Engineer: The target is a DUF2283 domain-containing protein from the Parcubacteria group.

Target sequence: MKIQYDKQADALYIYIGKGKIKKTIKAGKNTLIDMGEKDRVLGVEFYKISRSVPKEQLQSISVELPVYA

Starting nanobody, numbered sequentially along the chain: DVQLVESGGGLVHPGGSLRLSCAASGRTFDIASMGWFRQAPGKDREFVAAISLDVGNTYYADSVQGRFTISRDNDKNSVYLQMNSLKPEDTAVYYCAATLKYIKLKDEQYYQYWGRGTQVTVSS

Structure prediction before any mutation:
């Protein structure tokens, strides 16, 4: 999973799956979802993200991963 | 649902100028960005320029930087491509495209709407 912030566009993109984009839907006010075959989620765009998250907080990401036995 | 119509193509001598226009109509209120792509005979379609409609951020392919200028008309849902210092290598069919997205504007797979294209020929 890759996360990319575009400073010029003030938008964040999360790459979730691989494949050809079949449609893009608007989910809520500042979120777009790229979908592939069978409505698989391929990526999510959050735009105008500095209005929701201070830019200082965009410099770091905390990840919580499940621990399995 | 969204229609894009290009105009302004034609034949011009090297060093000349052309201005392309693209008018968007239909369900345009969700369109966030518009751009121009071009395809020369026997080549893959390539990115030329893009603009975000609400902010006005502009993006250019390296091959046209400094020679081409993209602009917008917010009142008419139109974008323009001013092409100066034209070269024979600029000869192509130029396509207007539109997208809901604000990023990745140089990658054609993220554009949902496309025009029919307009021919630009630069001939010595």
């Amino acid at each position: 999973m890759k996360i990319q912030y575009d400073k010029q566009a003030d938008a964040l993109y999360i790459y979730i799956g691989k494949g050809k984009i079949k449609k893009t839907i608007k989910a809520g006010k500042n979120t777009l979802i790229d979908m592939g075959e069978k409505d698989r989620v391929l990526g999510v765009e959050f735009y105008k993200i500095s209005r929701s998250v201070p830019k200082e907080q965009l410099q770091s990401i905390s990840v919580e991963l499940p621990v399995y036995a | 649902d969204v229609q894009l119509v290009e105009s302004g193509g034609g034949l011009v001598h090297p060093g000349g100028s052309l201005r392309l226009s693209c008018a968007a109509s239909g369900r345009t209120f969700d369109i966030a960005s518009m751009g121009w792509f071009r395809q020369a005979p026997g080549k893959d379609r390539e990115f030329v320029a893009a603009i975000s409609l609400d902010v006005g951020n502009t993006y250019y392919a390296d091959s046209v930087q400094g020679r081409f200028t993209i602009s917008r008309d917010n009142d008419k849902n139109s974008v323009y491509l001013q092409m100066n210092s034209l070269k024979p290598e600029d000869t192509a069919v130029y396509y207007c495209a539109a997208t809901l997205k604000y990023i990745k504007l140089k990658d054609e797979q993220y554009y949902q709407y496309w025009g029919r294209g307009t021919q630009v020929t630069v001939s010595s």

Every structure and outcome here is a computed prediction, with no experimental measurement behind it.

The first trial is N57->S, in the binder's CDR2. Can this variant out-bind the starting design, our baseline?

Analyst: The baseline has no reliable pose on the target, so N57's contacts are unknown. No, the variant is predicted to tie, and its pose is also uncertain.

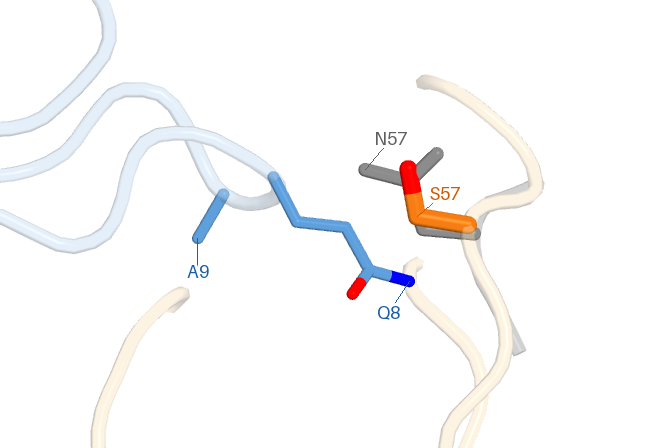
Close-up of N57->S, with the old side chain gray, the new one orange, and target Q8 and A9 blue. Dashes in these pictures mark polar contacts in a single prediction; a bond that most other predictions lack is treated as absent in the text.

Engineer: What's the likely effect of Y102->W, in the binder's CDR3?

Analyst: Y102 has no known partners either. Likely no real change in binding: the larger ring leaves the pose unresolved, and the baseline stays.

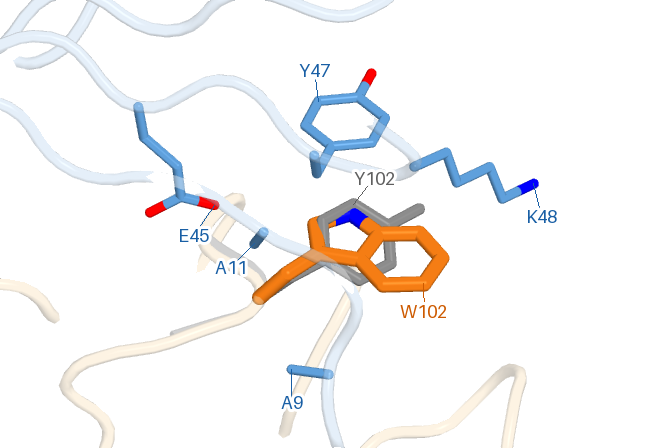
Y102->W beside target A9, A11, E45, Y47 and K48.

Engineer: Does Y110->A, also in CDR3, disrupt the binder's association with the target?

Analyst: No, predicted association is unaffected. With neither version reliably placed, I can't say what the lost ring touches.

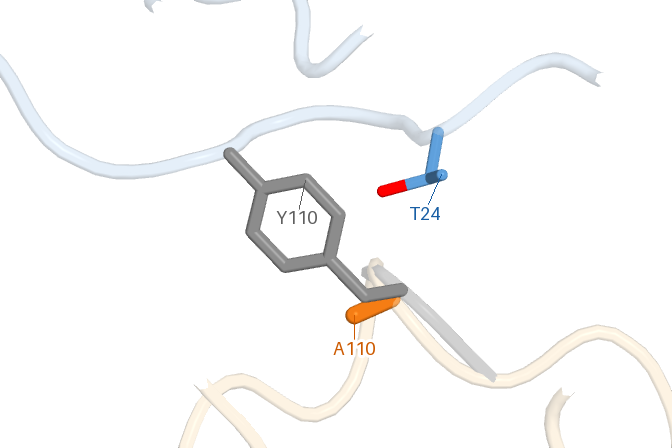
Y110->A near target T24, with the old binder laid onto the new pose.

Engineer: Can Q109->R in CDR3 be regarded as beneficial for engaging the target?

Analyst: No, it is predicted to be inconsequential. Adding a positive charge here brings no clear binding mode.

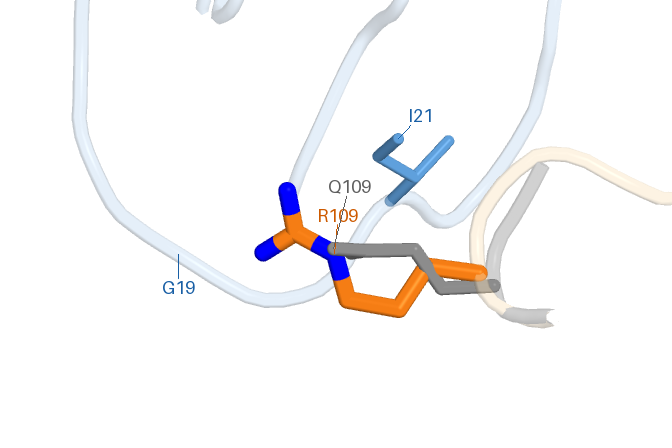
Q109->R with target G19 and I21.

Engineer: Can a binder carrying Y102->F out-bind the baseline?

Analyst: No, a tie is expected. The ring loses its hydroxyl, and the binder's placement remains in doubt.

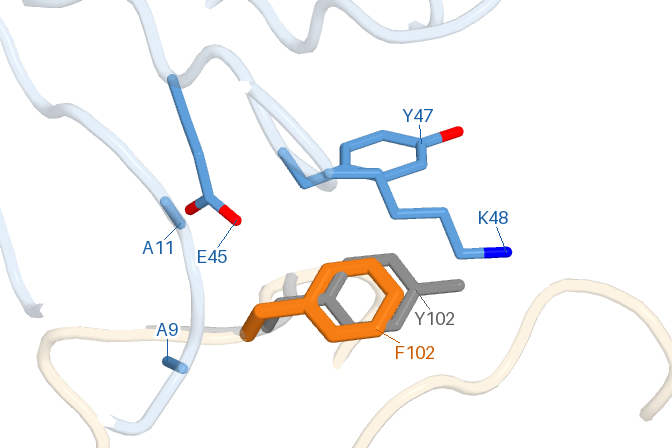
Y102->F alongside target A9, A11, E45, Y47 and K48.

Engineer: What's the likely effect of L100->V in CDR3?

Analyst: Likely no real change in binding. The shorter hydrophobic side chain yields no contacts I can trust.

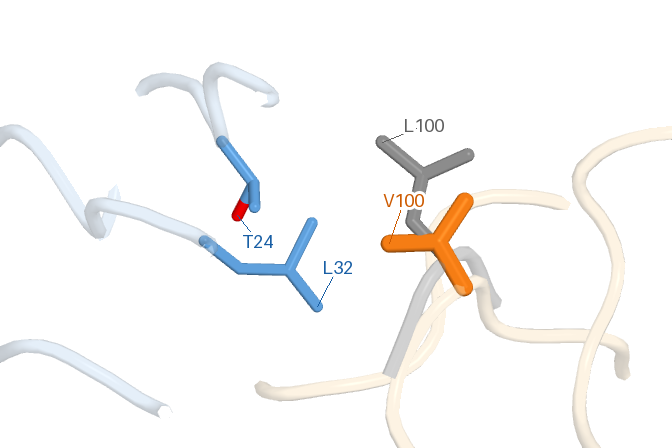
L100->V near target T24 and L32.

Engineer: Does the CDR3 swap Q112->H disrupt association?

Analyst: No, modelled association stays about the same. An imidazole ring replaces the amide, and the interface is still undefined.

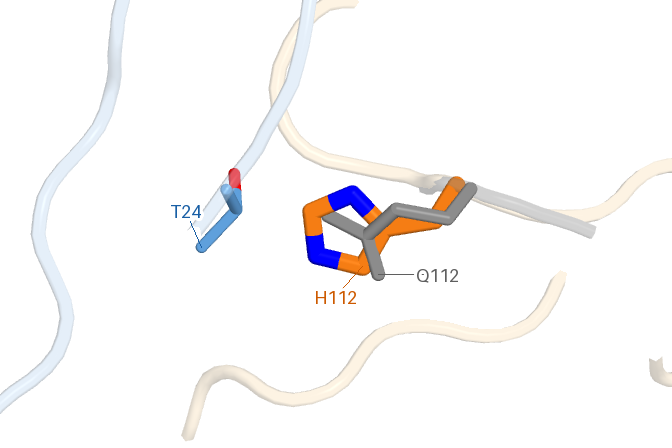
Q112->H beside target T24.

Engineer: Can I103->N in CDR3 be regarded as beneficial?

Analyst: No, it makes no real difference to predicted binding. Trading a branched hydrocarbon for a polar amide doesn't settle the pose.

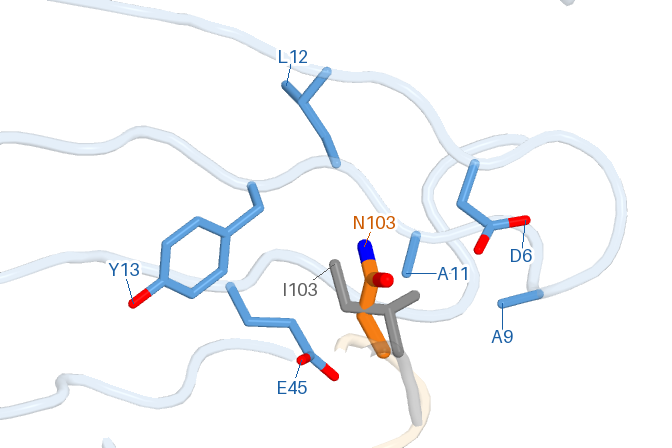
I103->N among target residues including D6, A11, Y13 and E45.

Engineer: Can the T58->V variant, changed in CDR2, out-bind the baseline?

Analyst: No, they come out level in the predictions. Valine keeps threonine's shape without its hydroxyl, and neither version docks convincingly.

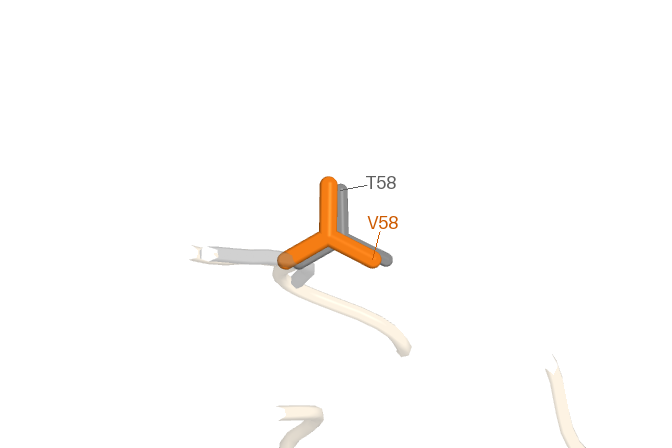
T58->V, with no target residue close enough to be drawn.

Engineer: What's the likely effect of Q112->L on the binder?

Analyst: Binding is likely much the same. Making this position hydrophobic leaves its partners unknown.

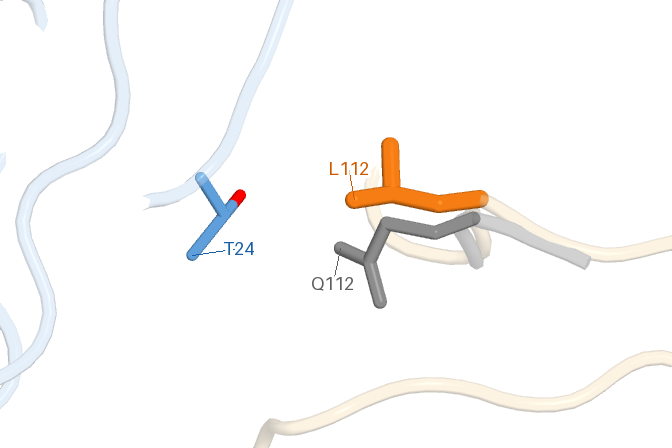
Q112->L next to target T24.

Engineer: Does Y102->K disrupt the binder's association?

Analyst: No, computed association is unaffected. A flexible, charged chain in place of the ring still gives no dependable pose.

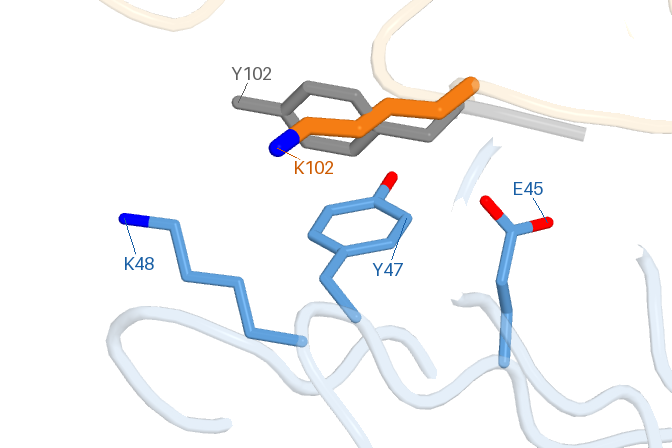
Y102->K with target E45, Y47 and K48.

Engineer: Can the binder's Y110->N swap be counted as beneficial?

Analyst: No, it is expected to be inconsequential, like alanine at that position. There are no reliable contacts to explain either result.

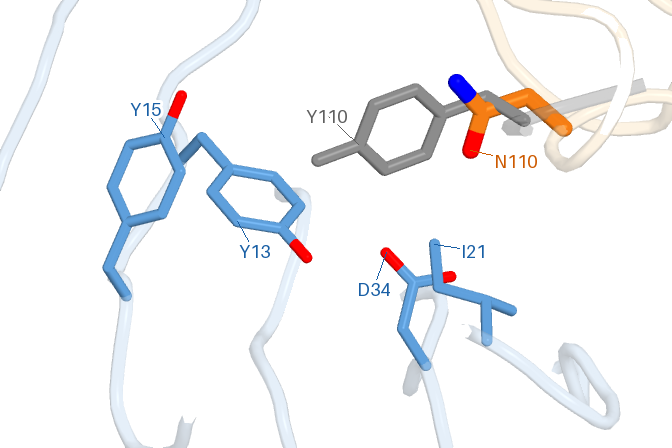
Y110->N near target Y13, Y15, I21 and D34.

Engineer: Can a binder with I103->V out-bind the baseline?

Analyst: No, it is predicted to tie. Trimming one carbon leaves the placement uncertain, and the baseline is still the starting sequence.

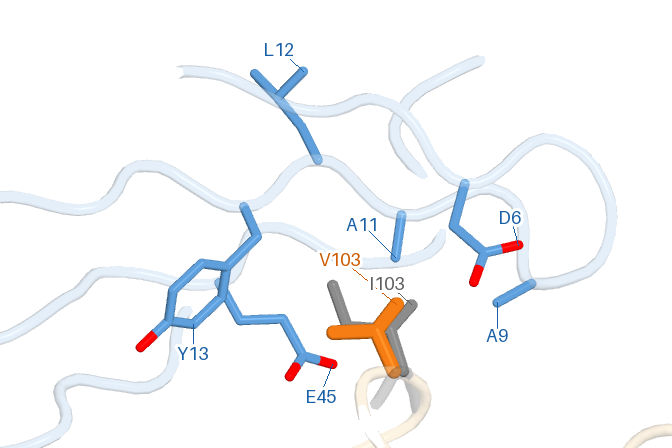
I103->V with target residues including D6, A11, Y13 and E45.

Engineer: What's the likely effect of I103->T at that same position?

Analyst: I103 has no contacts I can assign. The swap is likely a gain in binding, and it becomes the baseline. There is now a credible pose, with binder T103 resting against target D6 and E45. It hydrogen-bonds to E45 through both its backbone and its side chain.

Valine has nearly the same shape and asparagine is polar, yet neither helps. My inference is that this acidic spot suits the combination threonine offers: a compact, branched side chain carrying a hydroxyl.

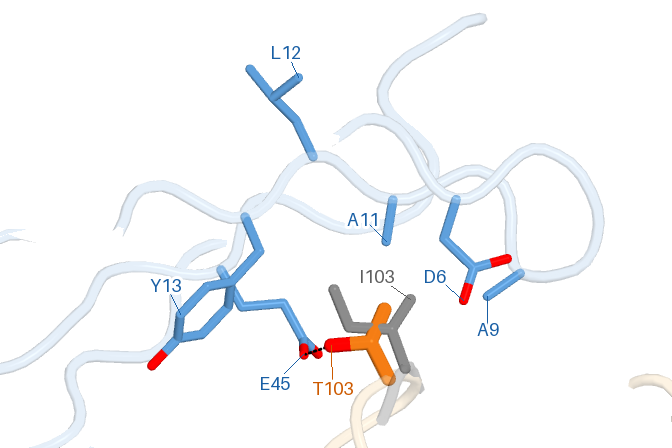
I103->T among target residues including D6, A11, Y13 and E45.

Engineer: With T103 in place, does K101->H in CDR3 disrupt association?

Analyst: Binder K101 lies against target D34 and E45 and forms salt bridges with both. No, predicted association is strongly promoted, and H101 joins the baseline. The histidine hydrogen-bonds to both acids and packs against target L32 and E45.

Other contacts shift too. Binder T103 trades its side-chain hydrogen bond to target E45 for one to D6, and now touches A11. Binder D54 loses a salt bridge with target K48 and gains a hydrogen bond to Y47. A compact polar ring may fit better than lysine because it satisfies the acids while also covering the neighbouring leucine.

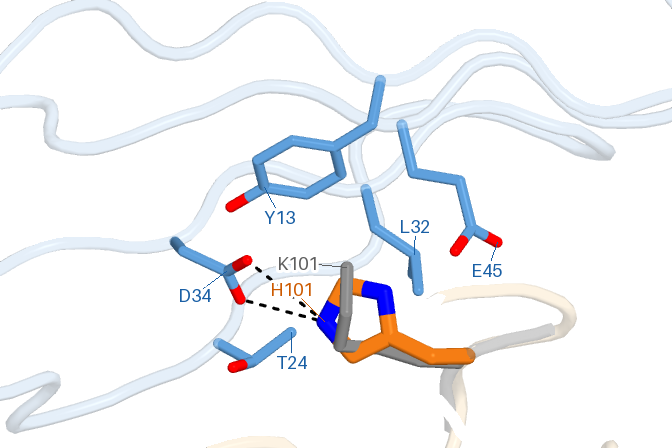
K101->H beside target Y13, T24, L32, D34 and E45.

Engineer: Can Y102->H, between those two binder positions, be regarded as beneficial?

Analyst: In this baseline, Y102 leans on target Y47 and makes a backbone hydrogen bond to E45. Yes, the swap is predicted to be beneficial, and it is carried forward. H102 keeps both contacts, and adds packing and a side-chain hydrogen bond with target E45.

The smaller ring probably puts a nitrogen within reach of the acid while staying against Y47. Tryptophan, phenylalanine and lysine show no gain here, but those trials lack T103, H101 and a settled pose, so they aren't a direct comparison.

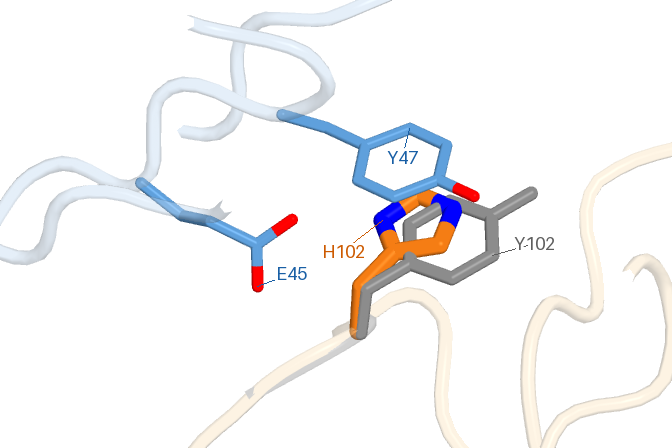
Y102->H with target E45 and Y47.

Engineer: Can a binder with H101->F out-bind this baseline?

Analyst: H101 hydrogen-bonds to target D34 and E45 and sits against L32 and E45. No, the variant falls far short in predicted binding, so histidine stays. F101 touches target Y13, T24, L32, D34 and E45, but hydrogen-bonds to neither acid. Binder T103 also loses contact with target Y13.

The likely problem is that a nonpolar ring covers carboxylates without giving them a partner, a cost that broader packing doesn't repay.

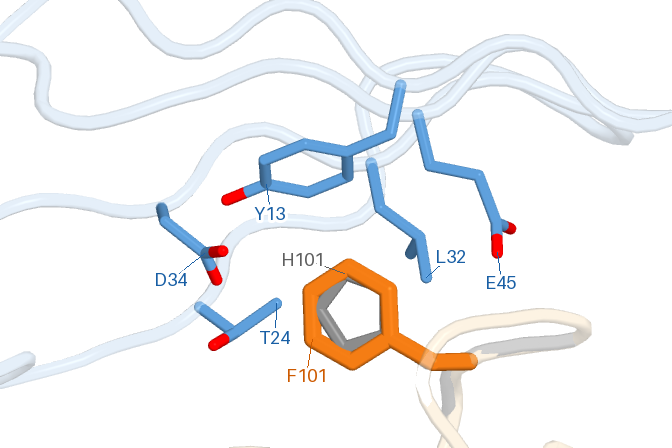
H101->F among target Y13, T24, L32, D34 and E45.

Engineer: What's the likely effect of H101->R in the binder?

Analyst: This replaces the same histidine, with its bonds to both acids and its packing against target L32 and E45. Likely a large loss in binding, and the baseline stands. R101 forms salt bridges with target D34 and E45 but lacks histidine's packing. Binder L100 also stops packing against target T24, as does binder H102 against target E45.

Lysine and arginine both pair with the acids, and both fare much worse than histidine. I infer that long, charged chains fit this site poorly, and that arginine also unsettles its neighbours in the loop.

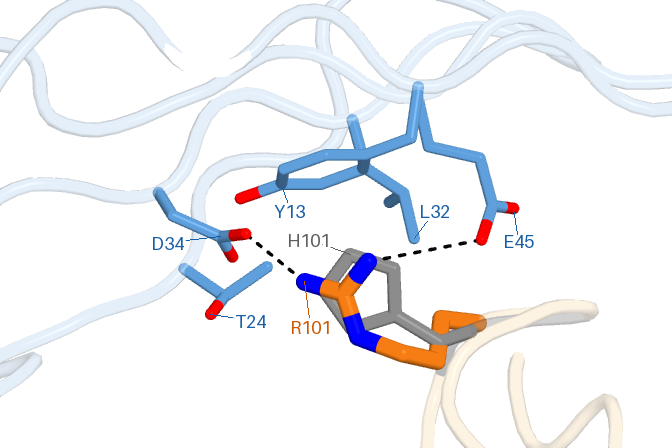
H101->R near target Y13, T24, L32, D34 and E45.

Engineer: Which design is best overall?

Analyst: The one carrying I103->T, K101->H and Y102->H. Its predicted binding is far better than the starting design's, though the modelled interface is only moderately confident.

Final sequence: DVQLVESGGGLVHPGGSLRLSCAASGRTFDIASMGWFRQAPGKDREFVAAISLDVGNTYYADSVQGRFTISRDNDKNSVYLQMNSLKPEDTAVYYCAATLHHTKLKDEQYYQYWGRGTQVTVSS

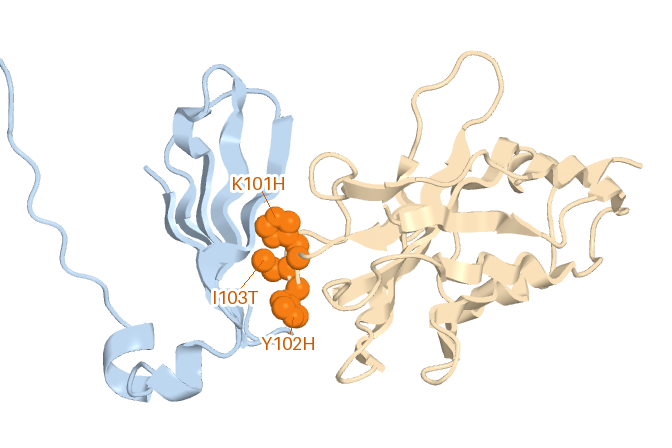
The whole final complex, with the target pale blue, the binder pale orange, and side chains that differ from the start as orange spheres.

Engineer: What does this target want from a binder?

Analyst: The predictions favor a CDR3 lying against the target's strands, with compact polar side chains gathered around target E45. Binder position 101 prefers histidine, which bonds to target D34 and E45 while touching L32. Histidine at 102 reaches both E45 and Y47 on the target. Threonine at 103 bonds to target D6, fits against A11 and Y13, and keeps a backbone bond to E45.

Unchanged residues surround that core. Binder L100 provides hydrophobic packing against target T24 and L32, and binder Y110 against target Y13 and I21. Binder K104 hydrogen-bonds to target Q4 and Y15, Q109 to the target's I21 backbone, and Q112 to target T24. Outside CDR3, binder D30 forms a salt bridge with target K26, binder D54 bonds to target Y47, and binder N57 and Y59 meet target Q8. The ties at some of these positions all come from designs with no clear pose, so they don't show that those residues can be changed freely.

The predictions argue against a purely hydrophobic ring or a long positive side chain at binder position 101. At this acidic patch, they favor side chains that pack closely and hydrogen-bond at the same time.